Tuning a nanobody against carboxymuconolactone decarboxylase

The target was a protein from Pseudomonadota bacteria, annotated as a carboxymuconolactone decarboxylase.

Target sequence: MTDNDVLFPHTEAHKAKGDWNPIWDKLAELDAEFLEAYLAFRSVPHREGPLPQKYKELIMIAINAATTHLYAPGVRRHMQNALKAGATQDEIFETIQLTTVMGIHACNLAVPILIEEVEAMNKANNDS

The binder was a 112-residue nanobody, numbered here sequentially along its chain rather than by an antibody scheme.

Starting sequence: EVQLVESGGGLVQAGGSLRLSCVASGISIEGALMAWYRQPPGNERDWVATIDVGDTNYADSVKGRFTVSRDNAKNTLYLQMNSLEPEDTATYYCWDYSYNIWGQGTLVTVSS

Predicted starting complex, target first:
């Protein structure tokens, strides 16, 4: 139903409800179509689907809190959404706890290397 | 398979009232971010109202005259339009945020 006009309904919806990052003012000036496409793209996984909304929000808390992001505004927003979707304080805290367990990968990476280097050093010492 | 179908448009005298309906199929409207838009003849499509969980917002030109609501049991979004003015003449569309889909529109003509 659009004529020649470009319509940005996702962008308008965010402005209308006051759910707006101030940086997006400049982003929209630079490329309004890009911002609209991002918001539309971001909306797809939040459609009704196999994961209830509560679990989608818990997952997004974990992603935003993970060491690769450490993005507090995202954590806050998705906690607000999770609580509105019925998540309990205990469920959110357990989600936070789960974000920390991947730290074992440092050991998984480095311990085999340690063993190899110690064995090489011992072999060099004994061959003397 | 996902559809929005508007109805309830027609001819009405200035000062009158009209209620538009948007029936959704293939999706649930419960908790959905949805909006009403309108396109006056020969003009751009304009935002009218948005509804989200616990929140409604209106364009300044319709604030106080129009009310958006939903009936989850009927999976239907409504737009109640009161104190209609000739400037409200337009094709009215409903829109769903998550699916980025539009209805076909329903024409409202307000005569003076």
């Amino acid at each position: 139903m659009t004529d020649n006009d470009v319509l940005f309904p996702h962008t308008e919806a965010h402005k209308a409800k006051g759910d707006w990052n101030p940086i997006w003012d400049k982003l929209a000036e630079l490329d309004a179509e890009f911002l609209e496409a991002y918001l539309a793209f971001r909306s797809v996984p939040h459609r009704e689907g196999p994961l209830p909304q509560k679990y989608k929000e818990l997952i997004m808390i974990a992603i935003n809190a993970a060491t690769t992001h450490l993005y507090a505004p995202g954590v806050r927003r998705h906690m607000q959404n999770a609580l509105k979707a019925g998540a309990t304080q205990d469920e959110i805290f357990e989600t936070i706890q789960l974000t920390t367990v991947m730290g074992i990968h440092a050991c998984n990476l480095a311990v085999p290397i340690l063993i190899e280097e110690v064995e090489a050093m011992n072999k060099a010492n004994n061959d003397s | 398979e996902v559809q929005l179908v508007e109805s309830g448009g027609g001819l009405v005298q200035a000062g009158g009232s009209l209620r538009l309906s948007c029936v959704a199929s293939g999706i649930s409207i419960e908790g959905a971010l949805m909006a009403w838009y309108r396109q006056p003849p020969g003009n751009e499509r304009d935002w009218v109202a948005t509804i989200d969980v616990g929140d409604t917002n209106y364009a300044d030109s319709v604030k106080g005259r129009f009310t958006v609501s939903r009936d989850n049991a009927k999976n239907t979004l409504y737009l109640q339009m009161n104190s209609l003015e000739p400037e409200d003449t337009a094709t009215y569309y409903c829109w769903d945020y998550s699916y980025n889909i539009w209805g076909q529109g329903t024409l409202v003509t307000v005569s003076s």

The site was mostly helical. At the outset, the nanobody's CDR3 loop and framework lay against the target's Pro9 to His14, with CDR3 extending to Ser43 and Arg47, while CDR2 met the target's Ala16 and Lys17. Every structure and outcome below was computed, and none was measured. Each variant was built on the current lead, initially the starting design, and compared with it.

1. I27L + D55E + S98E made the modelled interaction weaker. Binder Ile27 and Asp55 had only grazed the target, whereas Ser98 in CDR3 had made backbone hydrogen bonds to the target's Ser43 and Arg47. The variant could not be placed reliably, and no single mutation could be blamed.

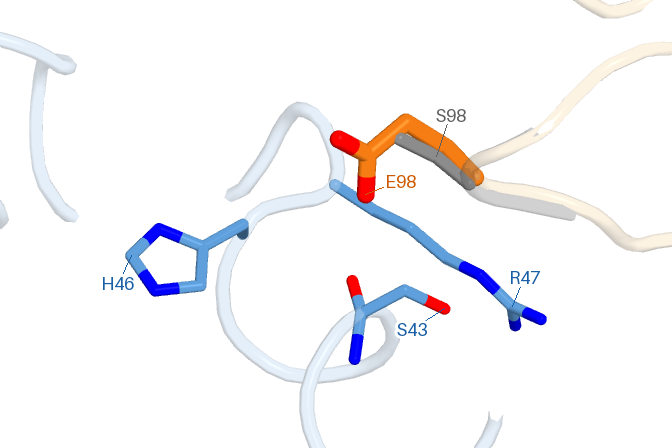
S98E near the target's Ser43, His46 and Arg47, with the old side chain gray, the new one orange and target residues blue. The close-ups each come from a single predicted structure, whose polar contacts are dashed; the text counts only contacts that most of the models share.

2. With D52F, computed binding went down sharply. Asp52 in CDR2 had formed a salt bridge with the target's Lys17. Phenylalanine has no charge to offer a lysine, which probably explains why no convincing complex emerged.

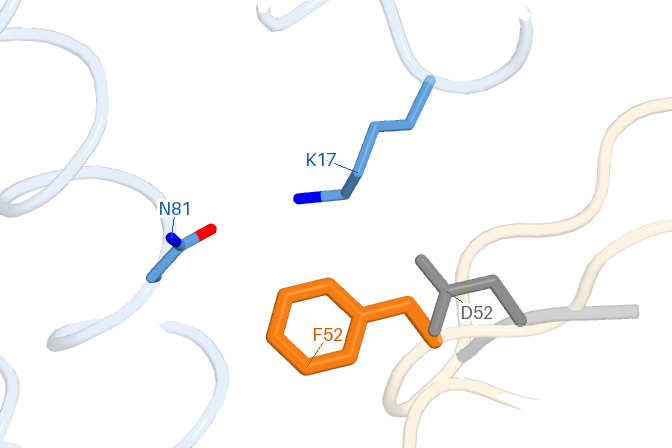
D52F beside the target's Lys17 and Asn81.

3. N57D was predicted to be harmful, leaving the binding position uncertain. Asn57 in CDR2 had rested against the target's Ala16 and hydrogen-bonded to its backbone. Aspartate has a similar shape but cannot donate a hydrogen bond, and that may have been the cost.

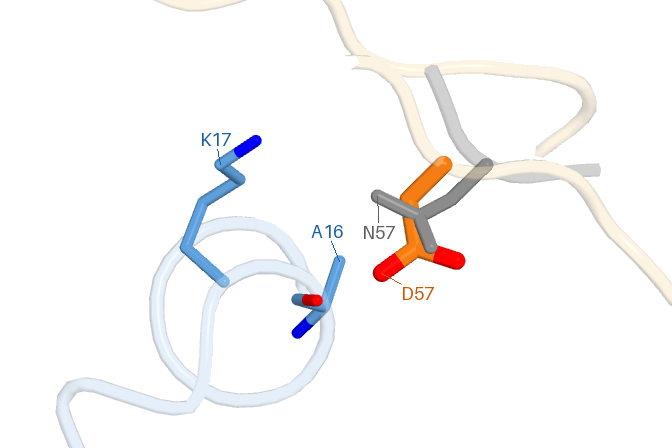
N57D with the target's Ala16 and Lys17.

4. N57Y + W95L + S98H was far inferior by the score. It altered the binder's contacts with target Ala16, Ser43 and Arg47, and removed the CDR3 tryptophan that had covered target Pro9, His10 and Ala13. Leucine offers less surface than that broad ring, but with no dependable structure the three effects could not be separated.

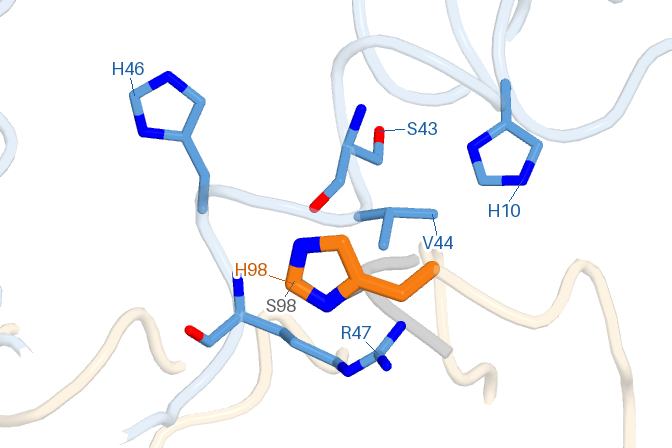
S98H among the target's His10, Ser43, Val44, His46 and Arg47.

5. Y97V left the modelled interaction much weaker, with no settled placement. Tyr97 in CDR3 had touched the target's His10, Ala13, His14 and Ser43, and its side chain had hydrogen-bonded to His14. Valine has no polar group, so losing that bond was a plausible cause.

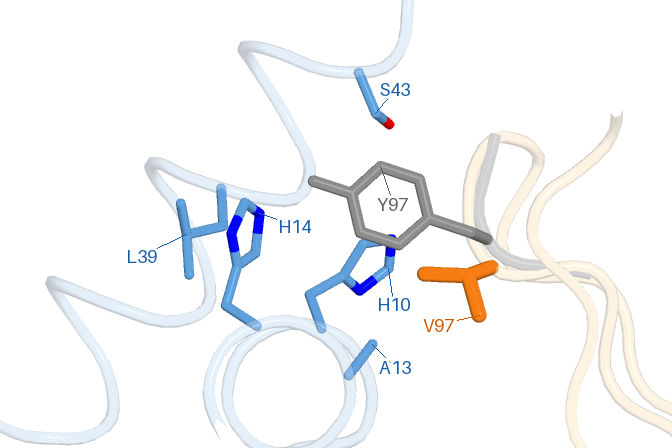
Y97V, laid onto the earlier design's pose, near the target's His10, Ala13, His14 and Ser43.

6. N100H was predicted to be very harmful. Asn100 in CDR3 had sat against the target's His10. A bulkier ring may have fitted poorly there, though the modelled complex was too uncertain to tell.

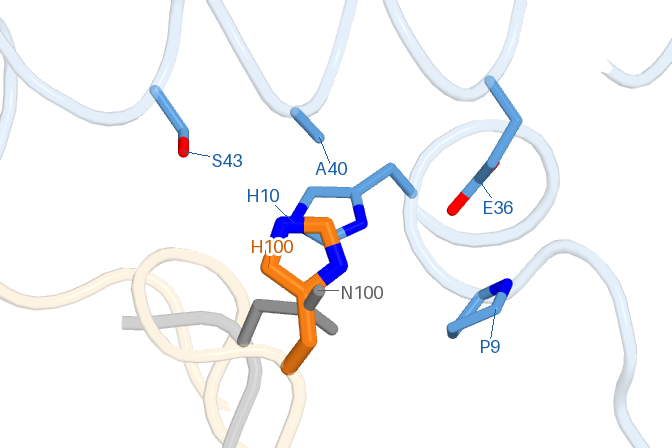
N100H near the target's Pro9, His10 and Glu36.

7. Computed binding fell steeply with S28A + Y97L + Y99E, and no trustworthy arrangement was found. Binder Ser28 had only brushed target Glu48, while Tyr99 had leaned on target Arg47. Leucine at 97, like valine, could not hydrogen-bond to target His14, but the other mutations may also have contributed.

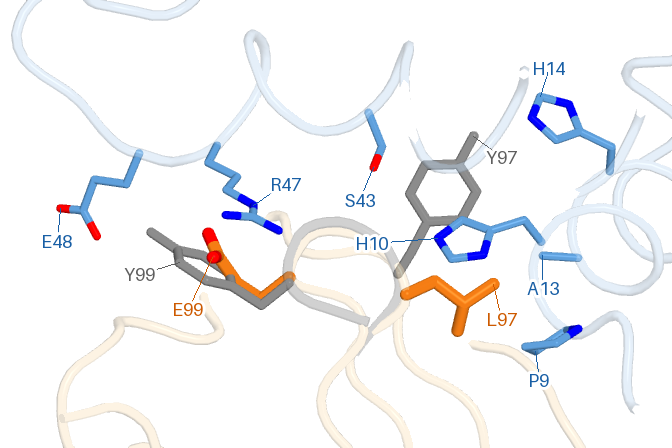
Y97L and Y99E, laid onto the earlier design's pose, near the target's His10, His14, Ser43 and Arg47.

8. Y97D made the modelled interaction stronger and became the current lead. Binder Asp97 kept the tyrosine's hydrogen bonds to target His10 and His14 and added one to Ser43. This suggested that the position needed a hydrogen-bonding side chain more than a large ring. Elsewhere, binder Asp55 gained a salt bridge to target Lys84, while Ser98 lost its bond to target Ser43.

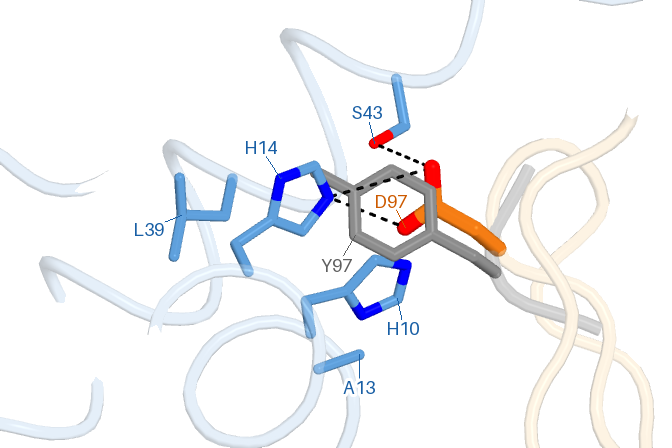
Y97D with the target's His10, Ala13, His14 and Ser43.

9. L33K was far inferior by the score and gave no credible complex. In the current lead, Leu33 of CDR1 nestled against the target's His14 and Lys17. The mutation probably spoiled that fit while putting one positive charge beside another.

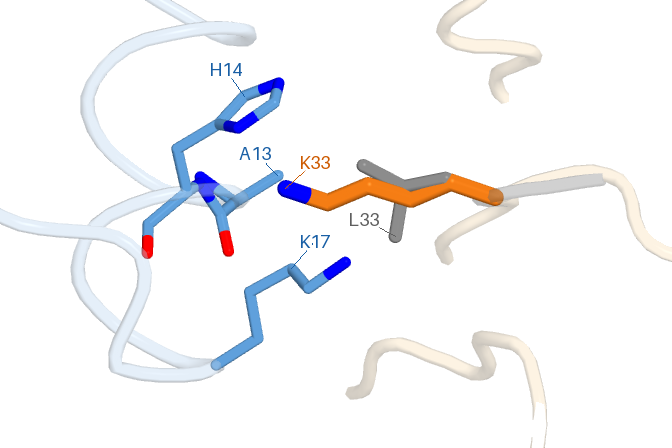
L33K, laid onto the earlier design's pose, near the target's Ala13, His14 and Lys17.

10. N100L sent computed binding well down, with the nanobody's position unresolved. Leucine is close to asparagine in size, so bulk alone could not explain both failures at binder position 100. The amide itself may have suited the spot beside target His10, although the contacts did not show why.

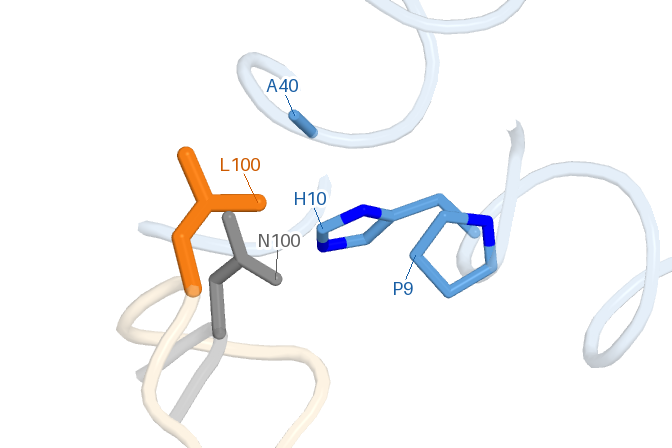
N100L near the target's Pro9, His10 and Ala40.

11. D55R was predicted to do considerable harm. Asp55 in CDR2 had been paired with the target's Lys84. Reversing its charge presumably turned attraction into repulsion in a region rich in basic residues, and no reliable structure resulted.

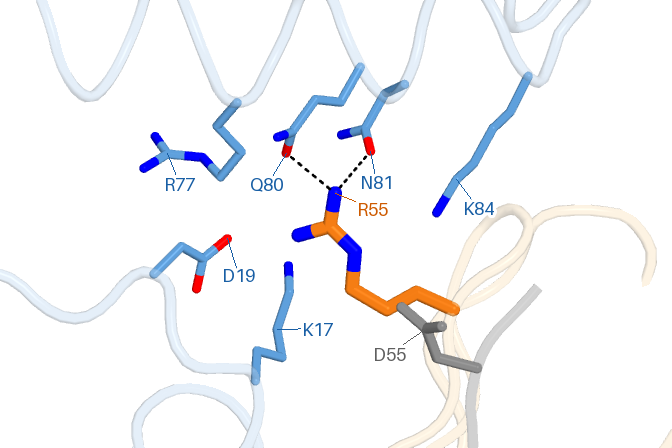
D55R near the target's Lys17, Arg77, Asn81 and Lys84.

12. With L33Y, the modelled interaction became much weaker and its geometry uncertain. Both tyrosine and lysine reach farther than leucine and end in polar groups. Their shared result suggested that the space by target His14 and Lys17 suited a compact, nonpolar side chain.

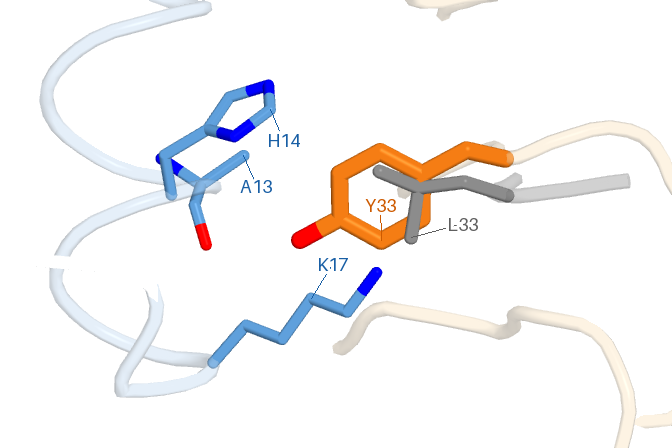
L33Y beside the target's Ala13, His14 and Lys17.

13. G31F raised computed binding and was carried into the current lead. Gly31 in CDR1 had made no lasting contact, whereas the phenylalanine ring lay against the target's Gln53 and Ala85, apparently filling unused space. Binder Ser28 and Thr50 also gained hydrogen bonds to target Glu48 and Ala13, respectively. These gains seemed to outweigh losing the bridge from binder Asp55 to target Lys84 and the bond from binder Asp97 to target Ser43.

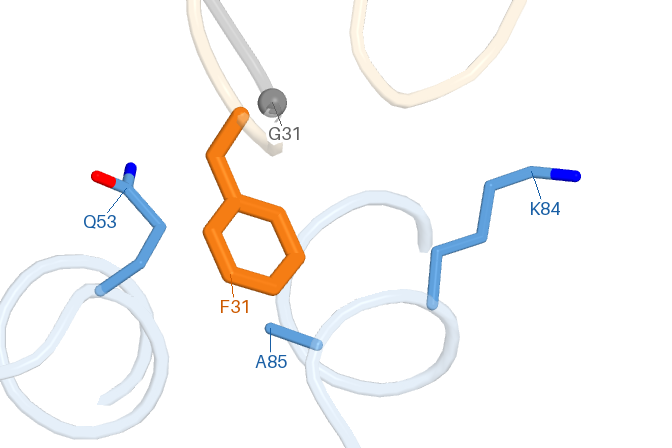
G31F with the target's Gln53, Lys84 and Ala85.

14. I27M + T50I + W95R was far inferior by the score, with no dependable placement. Binder Ile27 had been peripheral, but isoleucine at 50 could not reproduce the threonine's hydrogen bond to the backbone of target Ala13. Arginine at 95 also put a charge where tryptophan had covered target Pro9, His10 and Ala13. Either loss could have mattered.

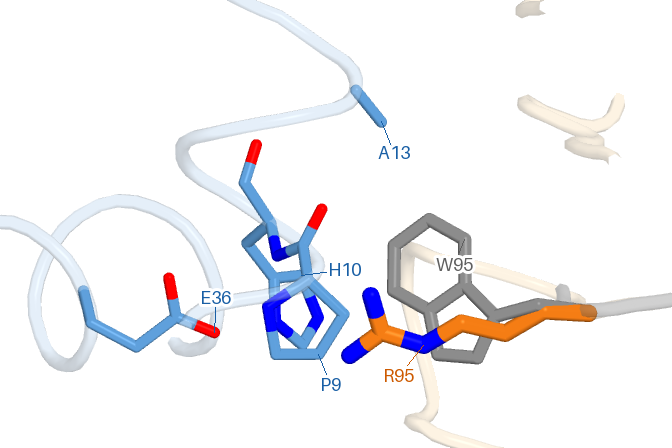
W95R, laid onto the earlier design's pose, near the target's Pro9, His10, Ala13 and Glu36.

15. V53D + G54A + N57H, all in CDR2, lowered computed binding. Binder Val53 had pressed against target Asn81 and Lys84, but aspartate only skimmed Lys84, and Ala54 found no steady partner. Binder His57 hydrogen-bonded to the backbone of target Ala16, while Phe31 lost contact with target Gln53 and Ala85. The reduced packing may explain the drop, though no one mutation was shown to cause it.

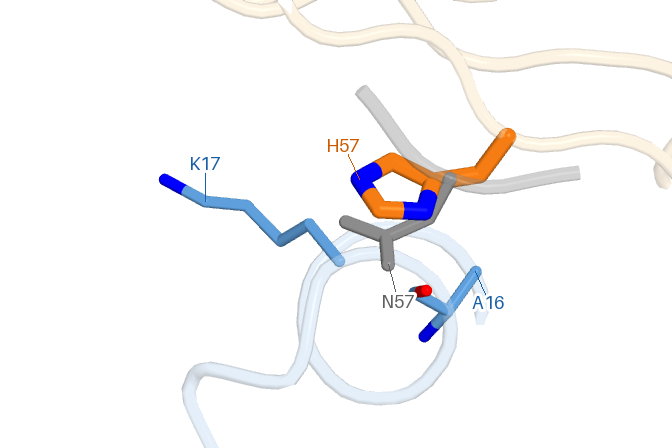
N57H beside the target's Ala16 and Lys17.

16. F31I was predicted to be strongly harmful. Binder Ile31 still touched target Gln53 but no longer reached Ala85, and the hydrogen bonds from binder Ser28 and Thr50 disappeared. Hydrophobicity alone seemed insufficient here, with the ring's reach and flat shape probably counting too.

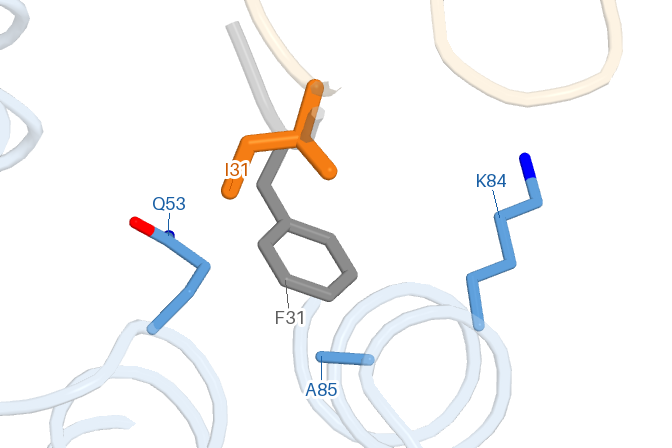
F31I near the target's Gln53, Lys84 and Ala85.

17. S28T + G54A + S98A was superior by the score, and all three mutations joined the current lead. Binder Thr28 kept the backbone bond to target Glu48 and added a side-chain one. Where glycine had made only glancing contact, binder Ala54 now met target Gln80 and bonded through its backbone to Asn81. Binder Ala98 retained the backbone bond to target Arg47, which needs no hydroxyl. Credit could not be divided, and G54A had also appeared in a losing combination.

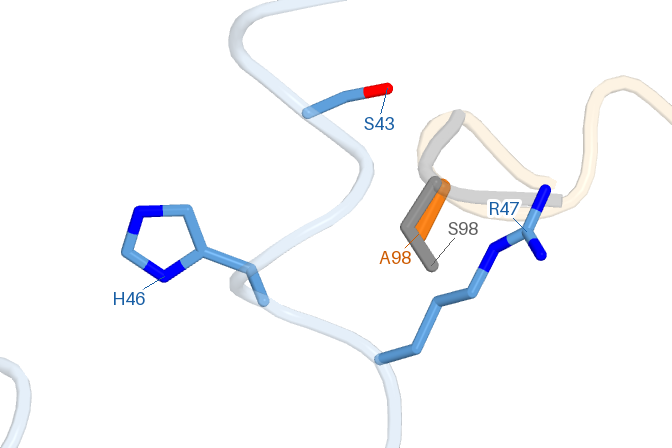
S98A with the target's Ser43, His46 and Arg47.

18. V53S weakened the modelled interaction. Binder Ser53 still touched target Asn81 and Lys84, but neighboring Ala54 lost its bond to Asn81, and Asp52 lost its close packing with target Lys17. Valine's branched, nonpolar side chain may have helped seat CDR2.

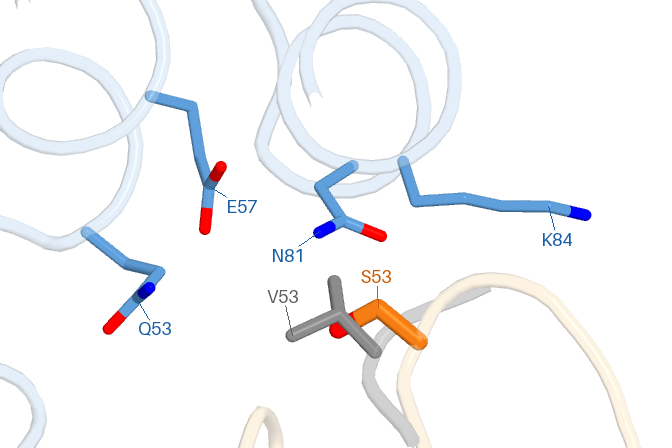
V53S near the target's Gln53, Glu57, Asn81 and Lys84.

19. Computed binding dropped heavily with F31N + A35M + Y99D, and no convincing complex remained. The binder lost the rings that had met target Gln53, Ala85 and Arg47, while position 35, previously just within reach of target Ala13, grew larger. The earlier result with F31I made losing Phe31 a likely contributor, though it was not isolated here.

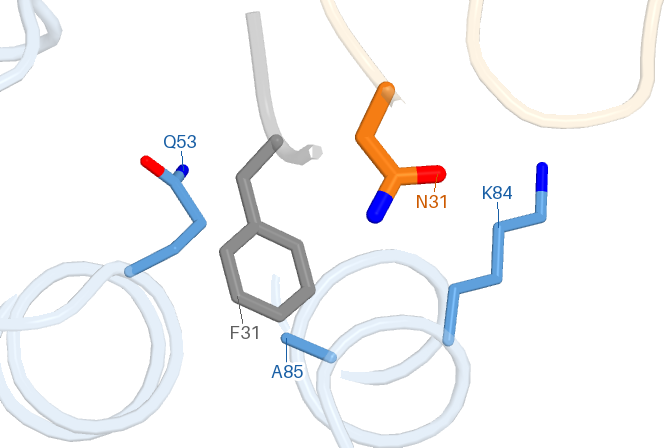
F31N near the target's Gln53, Lys84 and Ala85.

The best design was variant 17, carrying S28T + G31F + G54A + Y97D + S98A. It was far superior to the start by the score, and its interface was predicted with confidence.

Final sequence: EVQLVESGGGLVQAGGSLRLSCVASGITIEFALMAWYRQPPGNERDWVATIDVADTNYADSVKGRFTVSRDNAKNTLYLQMNSLEPEDTATYYCWDDAYNIWGQGTLVTVSS

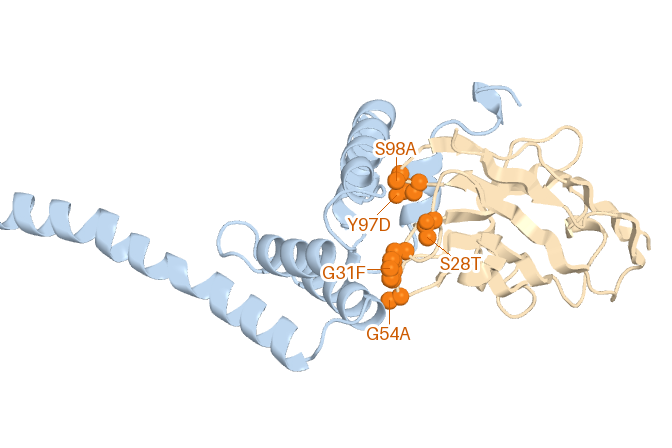
The final complex, with the target pale blue, the binder pale orange and side chains that differ from the start as orange spheres.

For this target, the predictions favored a hydrogen-bonding side chain, preferably aspartate, at binder position 97 facing target His14, and phenylalanine at 31 reaching target Gln53 and Ala85. They favored acidic residues at binder positions 52 and 55, which both ended up paired with target Lys17, with Asp52 also reaching target Arg77. Compact nonpolar side chains suited binder positions 33 and 53, and asparagine was preferred at 57 and 100. Binder Trp95, over target Pro9, His10 and Ala13, looked worth keeping, and Thr28, Ala54 and Ala98 worth adopting, though these were only tested in combinations.

The predictions argued against removing the binder's negative charge at 52, reversing it at 55 or adding one at 57. They also disfavored aliphatic side chains at 97, long polar ones at 33, serine at 53 and giving up the ring at 31.